# Swapping side chains in an antibody against IF-1

The target is translation initiation factor IF-1: MIETSGVIEKEQGNGFYLVTLEQPEGHQCLCRAAGKLTKFRIKLLAGDKVLVEISPYDLTRGRITYRERNAGAGGGRGGPKSSGNRPGGPRRK

The starting antibody Fv (H: heavy, L: light, target residues unprefixed, each chain numbered sequentially): VH: EVQLVQSGAEVKKPGSSVKVSCKASGGISSNDIFSWVRQAPGQGLEWMGGIILIFDIINYAQKFQGRVTITADESTSTAYMELSSLRSEDTAVYYCARARISGQFLEIWGQGTLVTVSS VL: NFMLTQPHSVSESPGKTVTISCTRSSGSIEDNFVYWYQQRPGSAPTTVIYRDDERPSGVPDRFSGSIDSSSNSASLTISGLKTEDEADYYCQSPDSDSPGRVFGGGTKLTVL

Backbone model:
Amino acid sequence: MIETSGVIEKEQGNGFYLVTLEQPEGHQCLCRAAGKLTKFRIKLLAGDKVLVEISPYDLTRGRITYRERNAGAGGGRGGPKSSGNRPGGPRRK
Amino acid sequence: EVQLVQSGAEVKKPGSSVKVSCKASGGISSNDIFSWVRQAPGQGLEWMGGIILIFDIINYAQKFQGRVTITADESTSTAYMELSSLRSEDTAVYYCARARISGQFLEIWGQGTLVTVSS
Amino acid sequence: NFMLTQPHSVSESPGKTVTISCTRSSGSIEDNFVYWYQQRPGSAPTTVIYRDDERPSGVPDRFSGSIDSSSNSASLTISGLKTEDEADYYCQSPDSDSPGRVFGGGTKLTVL
Repeated sequence: MIETSGVIEKEQGNGFYLVTLEQPEGHQCLCRAAGKLTKFRIKLLAGDKVLVEISPYDLTRGRITYRERNAGAGGGRGGPKSSGNRPGGPRRK
Repeated sequence: EVQLVQSGAEVKKPGSSVKVSCKASGGISSNDIFSWVRQAPGQGLEWMGGIILIFDIINYAQKFQGRVTITADESTSTAYMELSSLRSEDTAVYYCARARISGQFLEIWGQGTLVTVSS
Repeated sequence: NFMLTQPHSVSESPGKTVTISCTRSSGSIEDNFVYWYQQRPGSAPTTVIYRDDERPSGVPDRFSGSIDSSSNSASLTISGLKTEDEADYYCQSPDSDSPGRVFGGGTKLTVL
């Protein structure tokens, strides 16, 4: 499986989400949520940043393994940040 | 305008190898996927394999595993397919195709290369 | 893995509508995107439908694709048939779990 990141464009139906990948840039992939996300009832919406695993045999298919926190785009920030640095400081969970 | 230009027709003997080239006039991008598809006379299309440049992944159809080698040379903007241990049933037109995903789907095909295997 | 089965030939008159089926032998047709290719005599194939139902730039909107999960099949529909549509048509779909992109056997469309 190839791991990359992307943004959810829309819910496609039947548990699929259309994700626009960062690498390959602009490539669209039809993904299902990994069982962990479904088990923990993590809601996935258009505009969410996600990590996906894509098939090396069919780049148009993958699964969403992680939803990144909404930093500044659709909600509040997480807890206090330890970094006063420029972009590229440590990420927080 | 991007075009794929393939090498010329070849006549080969059984047991030999053939290497078909596919030159992309607009160059090769890391976001390109090159595929090789063949068509025997009067028959349908058959996928042989492909190369995913951004991930450096090469996939071969099981039928051709061990006989086919697919490569690309970015410096010459050329993809290659080599088929070894040729048999008469390998007589076909061999196509290369490139998919480029840059917002809109675009797939282009080379003109085809006839490979004739006869004794 | 699997096969894609198409009718060997179809024919229809100019101005009419034709539908070409593509049935997947194992696994769900919904598991992978379906692509449709047109091949005129003596020419390389060209893509007329990608990702089930999308048209590349330059393909007329009278070409459409659809998926029918109940019959485990995809369809290419061509409305307003023109004589230039006379060609061989192939469906294709990948397998997500093994190397291989499978083509259907092809359908010869005659416009008469």

All structures and binding effects here come from computation, not measurement.

1. What does H:I54L + H:F55M + L:N32Y do? H:I54 rests against Q23 and P24, H:F55 covers I2, P24 and L59, and L:N32 hydrogen-bonds to D58. Prediction: binding is impaired. H:L54 loses Q23, H:M55 loses P24, and L:Y32 merely grazes R61. Thinner packing and the missing hydrogen bond may both contribute.

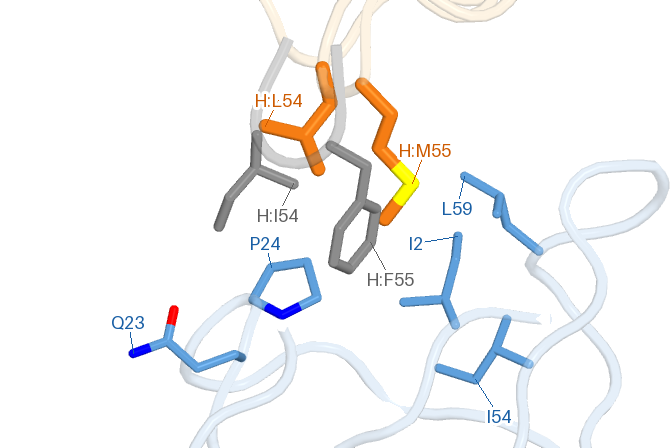
H:F55M and H:I54L beside target I2, Q23, P24, I54 and L59, with old side chains gray, new ones orange and target residues blue. The close-ups each come from a single predicted structure, whose polar contacts are dashed; the text follows the consensus of the predictions, so the two can differ.

2. How about H:I57T + L:D31Y? H:I57 touches I2, and the L:D31 backbone hydrogen-bonds to R61. Prediction: the pair greatly impairs binding. No reliable pose emerges, but threonine offers less hydrophobic surface, and tyrosine removes a negative charge near an arginine.

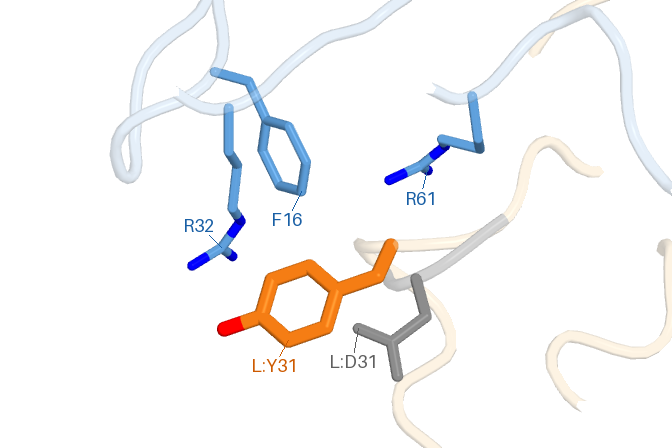
L:D31Y overlaid on the earlier pose, with F16, R32 and R61.

3. What happens with H:I52M + L:E30I + L:D97E? H:I52 contacts L59, L:E30 brushes N14 and F16, and L:D97 grazes Y57. Prediction: binding improves, making this the running best. H:M52 reaches P56 and Y57 as well as L59, and L:I30 settles against N14 and F16, while L:E97 stays peripheral. Broader hydrophobic contact is the likely benefit.

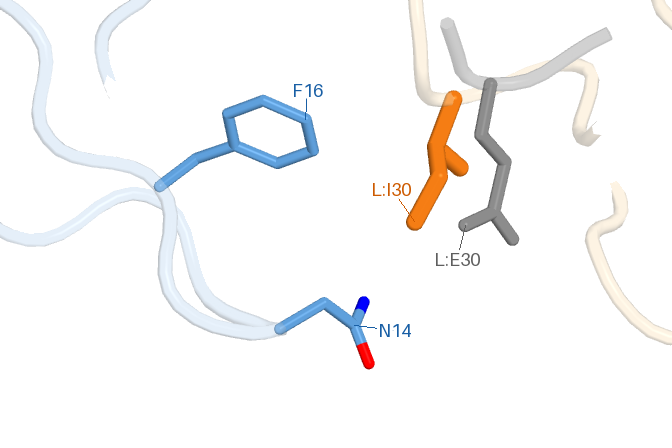
L:E30I beside N14 and F16.

4. How does H:I33Y + H:F55M + L:P94D fare? H:I33 skims L59, H:F55 covers I2, P24 and L59, and L:P94 lies against D58. Prediction: this candidate impairs binding. The antibody docks differently, with H:Y33 on P56 and Y57 and H:M55 on Q23 and P24. L:D94 contacts M1 and hydrogen-bonds to S55 and Y57. An acid beside D58 may disfavor the earlier arrangement.

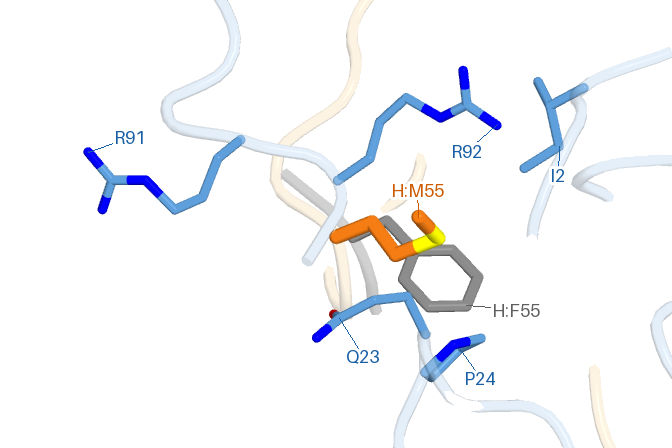
H:F55M with I2, Q23, P24, R91 and R92, the old binder overlaid on the new pose.

5. What about L:E97V + L:P99W? L:E97 hardly reaches Y57, whereas L:P99 sits against it. Prediction: binding is severely impaired, with no dependable pose. Proline stiffens loops and pairs well with aromatic rings, so bulky tryptophan could spoil both shape and fit.

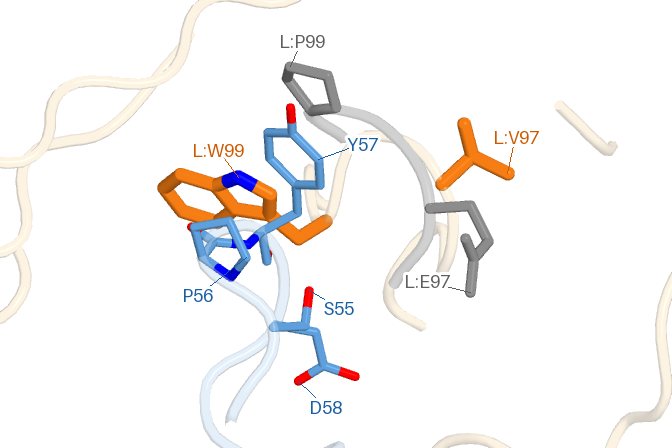
L:P99W and L:E97V overlaid on the earlier pose, with target residues S55 to D58.

6. What comes of L:F33Y + L:S96D? L:F33 contacts L30 and T60, while L:S96 touches D58 and R61 and hydrogen-bonds through its backbone to S55. Prediction: these swaps sharply impair binding. The pose is uncertain. Repulsion between L:D96 and D58 is plausible, though neither swap is tested alone.

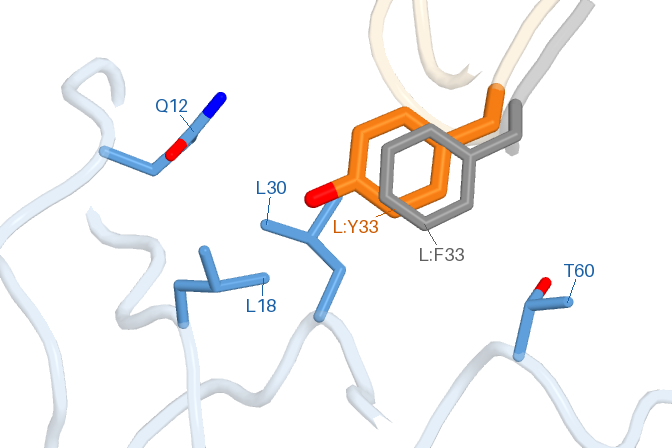
L:F33Y with Q12, L18, L30 and T60.

7. How does binding respond to H:N59V + L:P99V? Both original residues touch Y57, and H:N59 hydrogen-bonds to the P56 backbone. Prediction: it is heavily impaired, leaving no trustworthy pose. Valine supplies neither a side-chain hydrogen bond nor proline's rigidity, so either swap could be responsible.

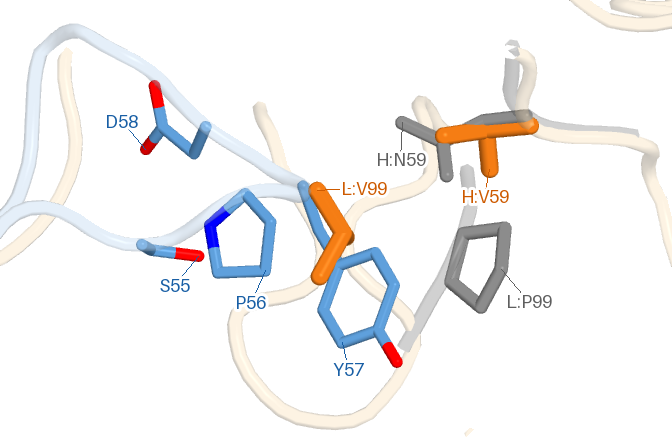
H:N59V and L:P99V overlaid on the earlier pose, with target residues S55 to D58.

8. What does H:I101T + L:N32D change? H:I101 lies against P24 and H27, and L:N32 hydrogen-bonds to D58. Prediction: the pair impairs binding. H:T101 keeps P24 and makes a backbone hydrogen bond to H27. L:D32 gains a salt bridge to R61 but sits near the likewise negative D58, which may outweigh that gain.

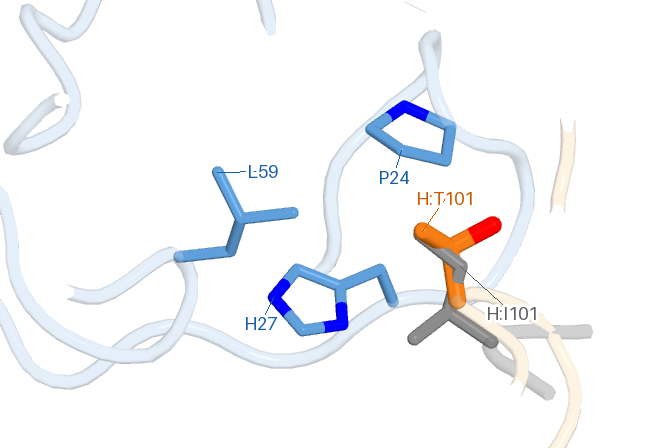
H:I101T beside P24, H27 and L59.

9. Where does L:I30Y + L:S96I + L:P99M lead? L:I30 contacts N14 and F16, L:S96 meets S55, D58 and R61, and L:P99 touches Y57. Prediction: binding is greatly impaired, and the antibody cannot be placed reliably. Three larger side chains may crowd the light-chain loops.

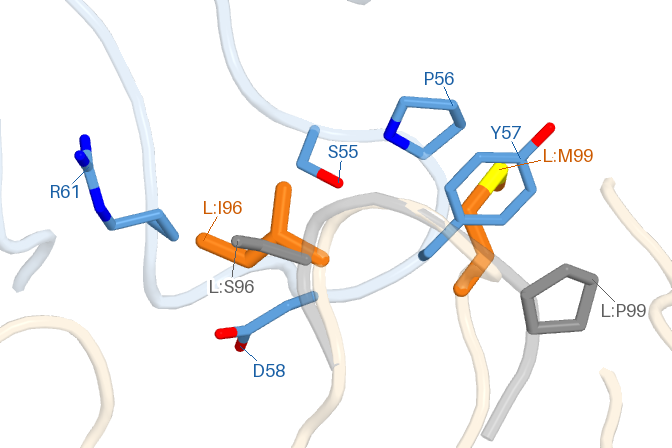
L:S96I and L:P99M overlaid on the earlier pose, with S55 to D58 and R61.

10. What is the effect of L:F33Y + L:R101W? L:F33 rests on L30 and T60, and L:R101 has no stable target contact. Prediction: the pair improves binding and joins the running best. L:Y33 adds contact with R61, and the L:I30 backbone hydrogen-bonds to that arginine. L:W101 makes no lasting contact, so any contribution is probably indirect. Tyrosine's acceptance here points to L:S96D as the problem in candidate 6.

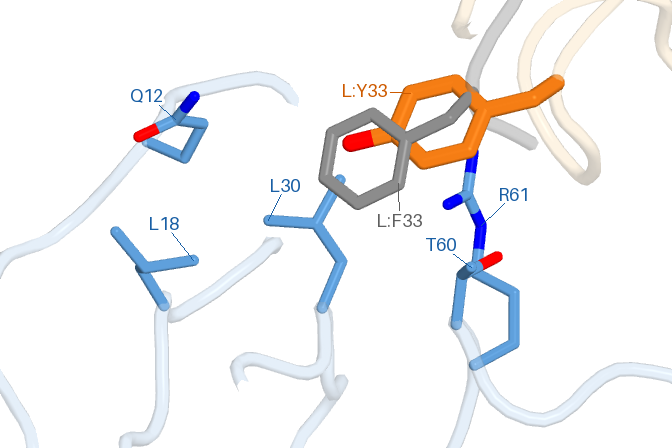
L:F33Y with Q12, L18, L30, T60 and R61.

11. Does H:G103T + L:S98E matter? H:G103 has no consistent target contact, and L:S98 only brushes Y57. Prediction: binding improves, giving a new running best. Neither swapped residue gains contacts, but H:Q104 now meets L59 and L:W101 hydrogen-bonds to the Y57 backbone. The swaps may help by repositioning their loops.

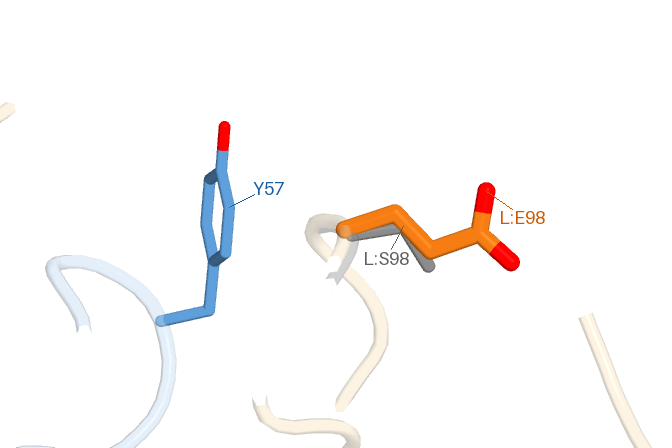
L:S98E near Y57, the old binder overlaid on the new pose.

12. What follows from H:D56N + H:Q104I + L:W101F? H:D56 has no steady target partner. H:Q104 touches L59 and T60 and hydrogen-bonds to the L59 backbone, as L:W101 does to that of Y57. Prediction: this candidate impairs binding. H:I104 adds contact with H27, to which H:I101 gains a backbone hydrogen bond. However, both earlier bonds vanish and H:I57 leaves P56. The cost probably reflects nonpolar side chains that cannot bond to the target's backbone.

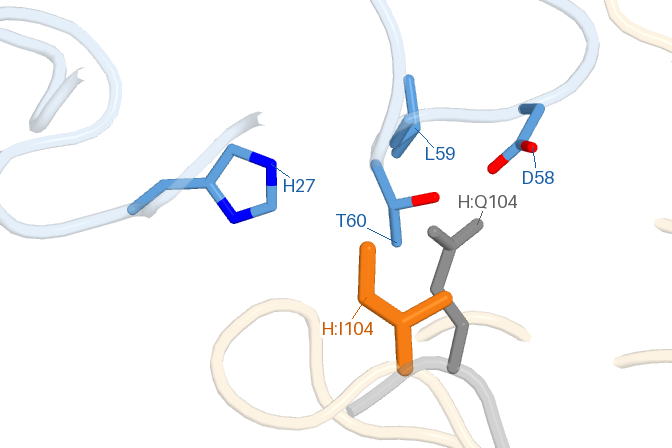
H:Q104I with H27, D58, L59 and T60.

13. How does L:I30E + L:P99M do? L:I30 touches N14, and L:P99 lies against Y57. Prediction: binding is strongly impaired, with no credible pose. The starting design docks with L:E30, so suspicion falls mainly on losing the proline.

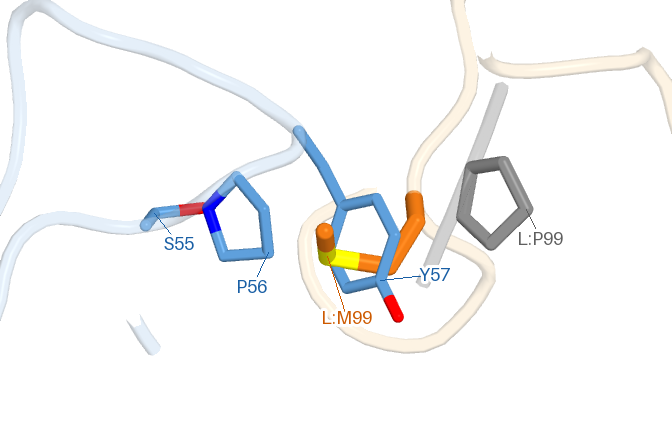
L:P99M overlaid on the earlier pose, with S55, P56 and Y57.

14. What about H:D56P + H:N59R + L:E98R? H:D56 lacks regular target contact, H:N59 bonds to the P56 backbone and touches Y57, and L:E98 grazes Y57. Prediction: the trio severely impairs binding. H:R59 keeps Y57 but loses the hydrogen bond, while the other two gain nothing. That loss, the added positive charge or a proline-strained loop could each contribute.

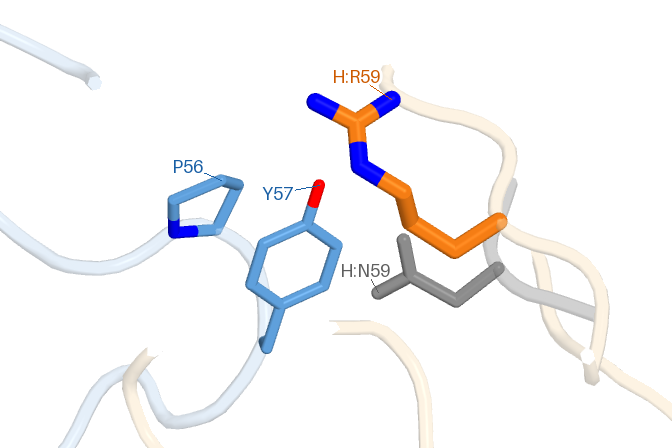
H:N59R beside P56 and Y57.

15. What does H:D56G + L:Y33F + L:D95S bring? H:D56 has no firm target contact, L:Y33 meets L30, T60 and R61, and L:D95 skims S55, Y57 and D58. Prediction: binding is essentially unchanged, and the running best stands. All three positions keep their contact patterns, and H:I101 picks up P24. The L:Y33 hydroxyl therefore looks dispensable.

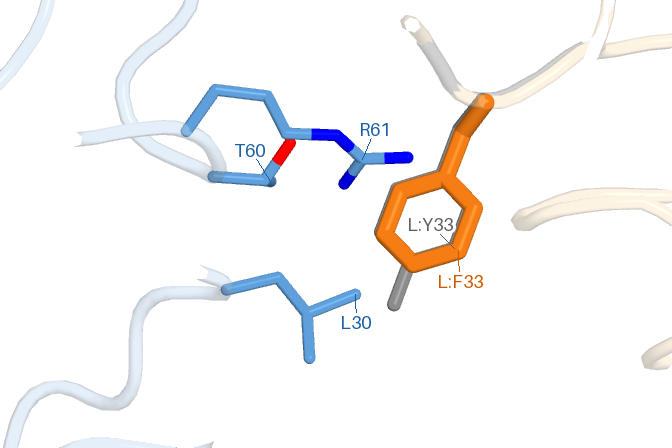
L:Y33F with L30, T60 and R61.

The overall best is candidate 11, carrying H:I52M + H:G103T + L:E30I + L:F33Y + L:D97E + L:S98E + L:R101W. Together these swaps are predicted to improve binding greatly over the start, with a confidently modelled interface.

Its sequence: VH: EVQLVQSGAEVKKPGSSVKVSCKASGGISSNDIFSWVRQAPGQGLEWMGGIMLIFDIINYAQKFQGRVTITADESTSTAYMELSSLRSEDTAVYYCARARISTQFLEIWGQGTLVTVSS VL: NFMLTQPHSVSESPGKTVTISCTRSSGSIIDNYVYWYQQRPGSAPTTVIYRDDERPSGVPDRFSGSIDSSSNSASLTISGLKTEDEADYYCQSPDSEEPGWVFGGGTKLTVL

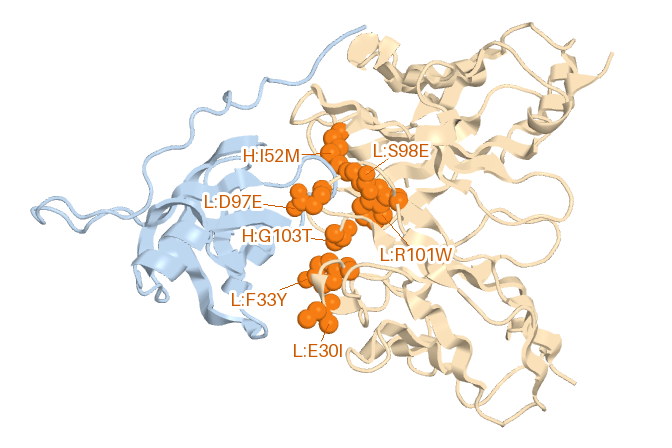
The final complex, with the target pale blue, the binder pale orange and side chains that differ from the start as orange spheres.

So what does IF-1 want from a binder? The predictions favor an interface centered on its S55 to R61 stretch. Hydrophobic H:M52, H:I54, H:F55 and H:I57 cover I2, P24, P56 and L59, while an aromatic ring at L:33 lies across L30, T60 and R61, and L:I30 reaches N14. They also favor side chains that hydrogen-bond to the target's backbone (H:N59, H:Q104 and L:W101), a neutral L:N32 facing D58, and L:P99 against Y57.

They disfavor acids near D58, at L:32, L:94 or L:96, and swaps that remove those backbone bonds. Every candidate replacing L:P99 is predicted to impair binding greatly. Because the swaps always come in groups, these preferences for individual positions remain inferences.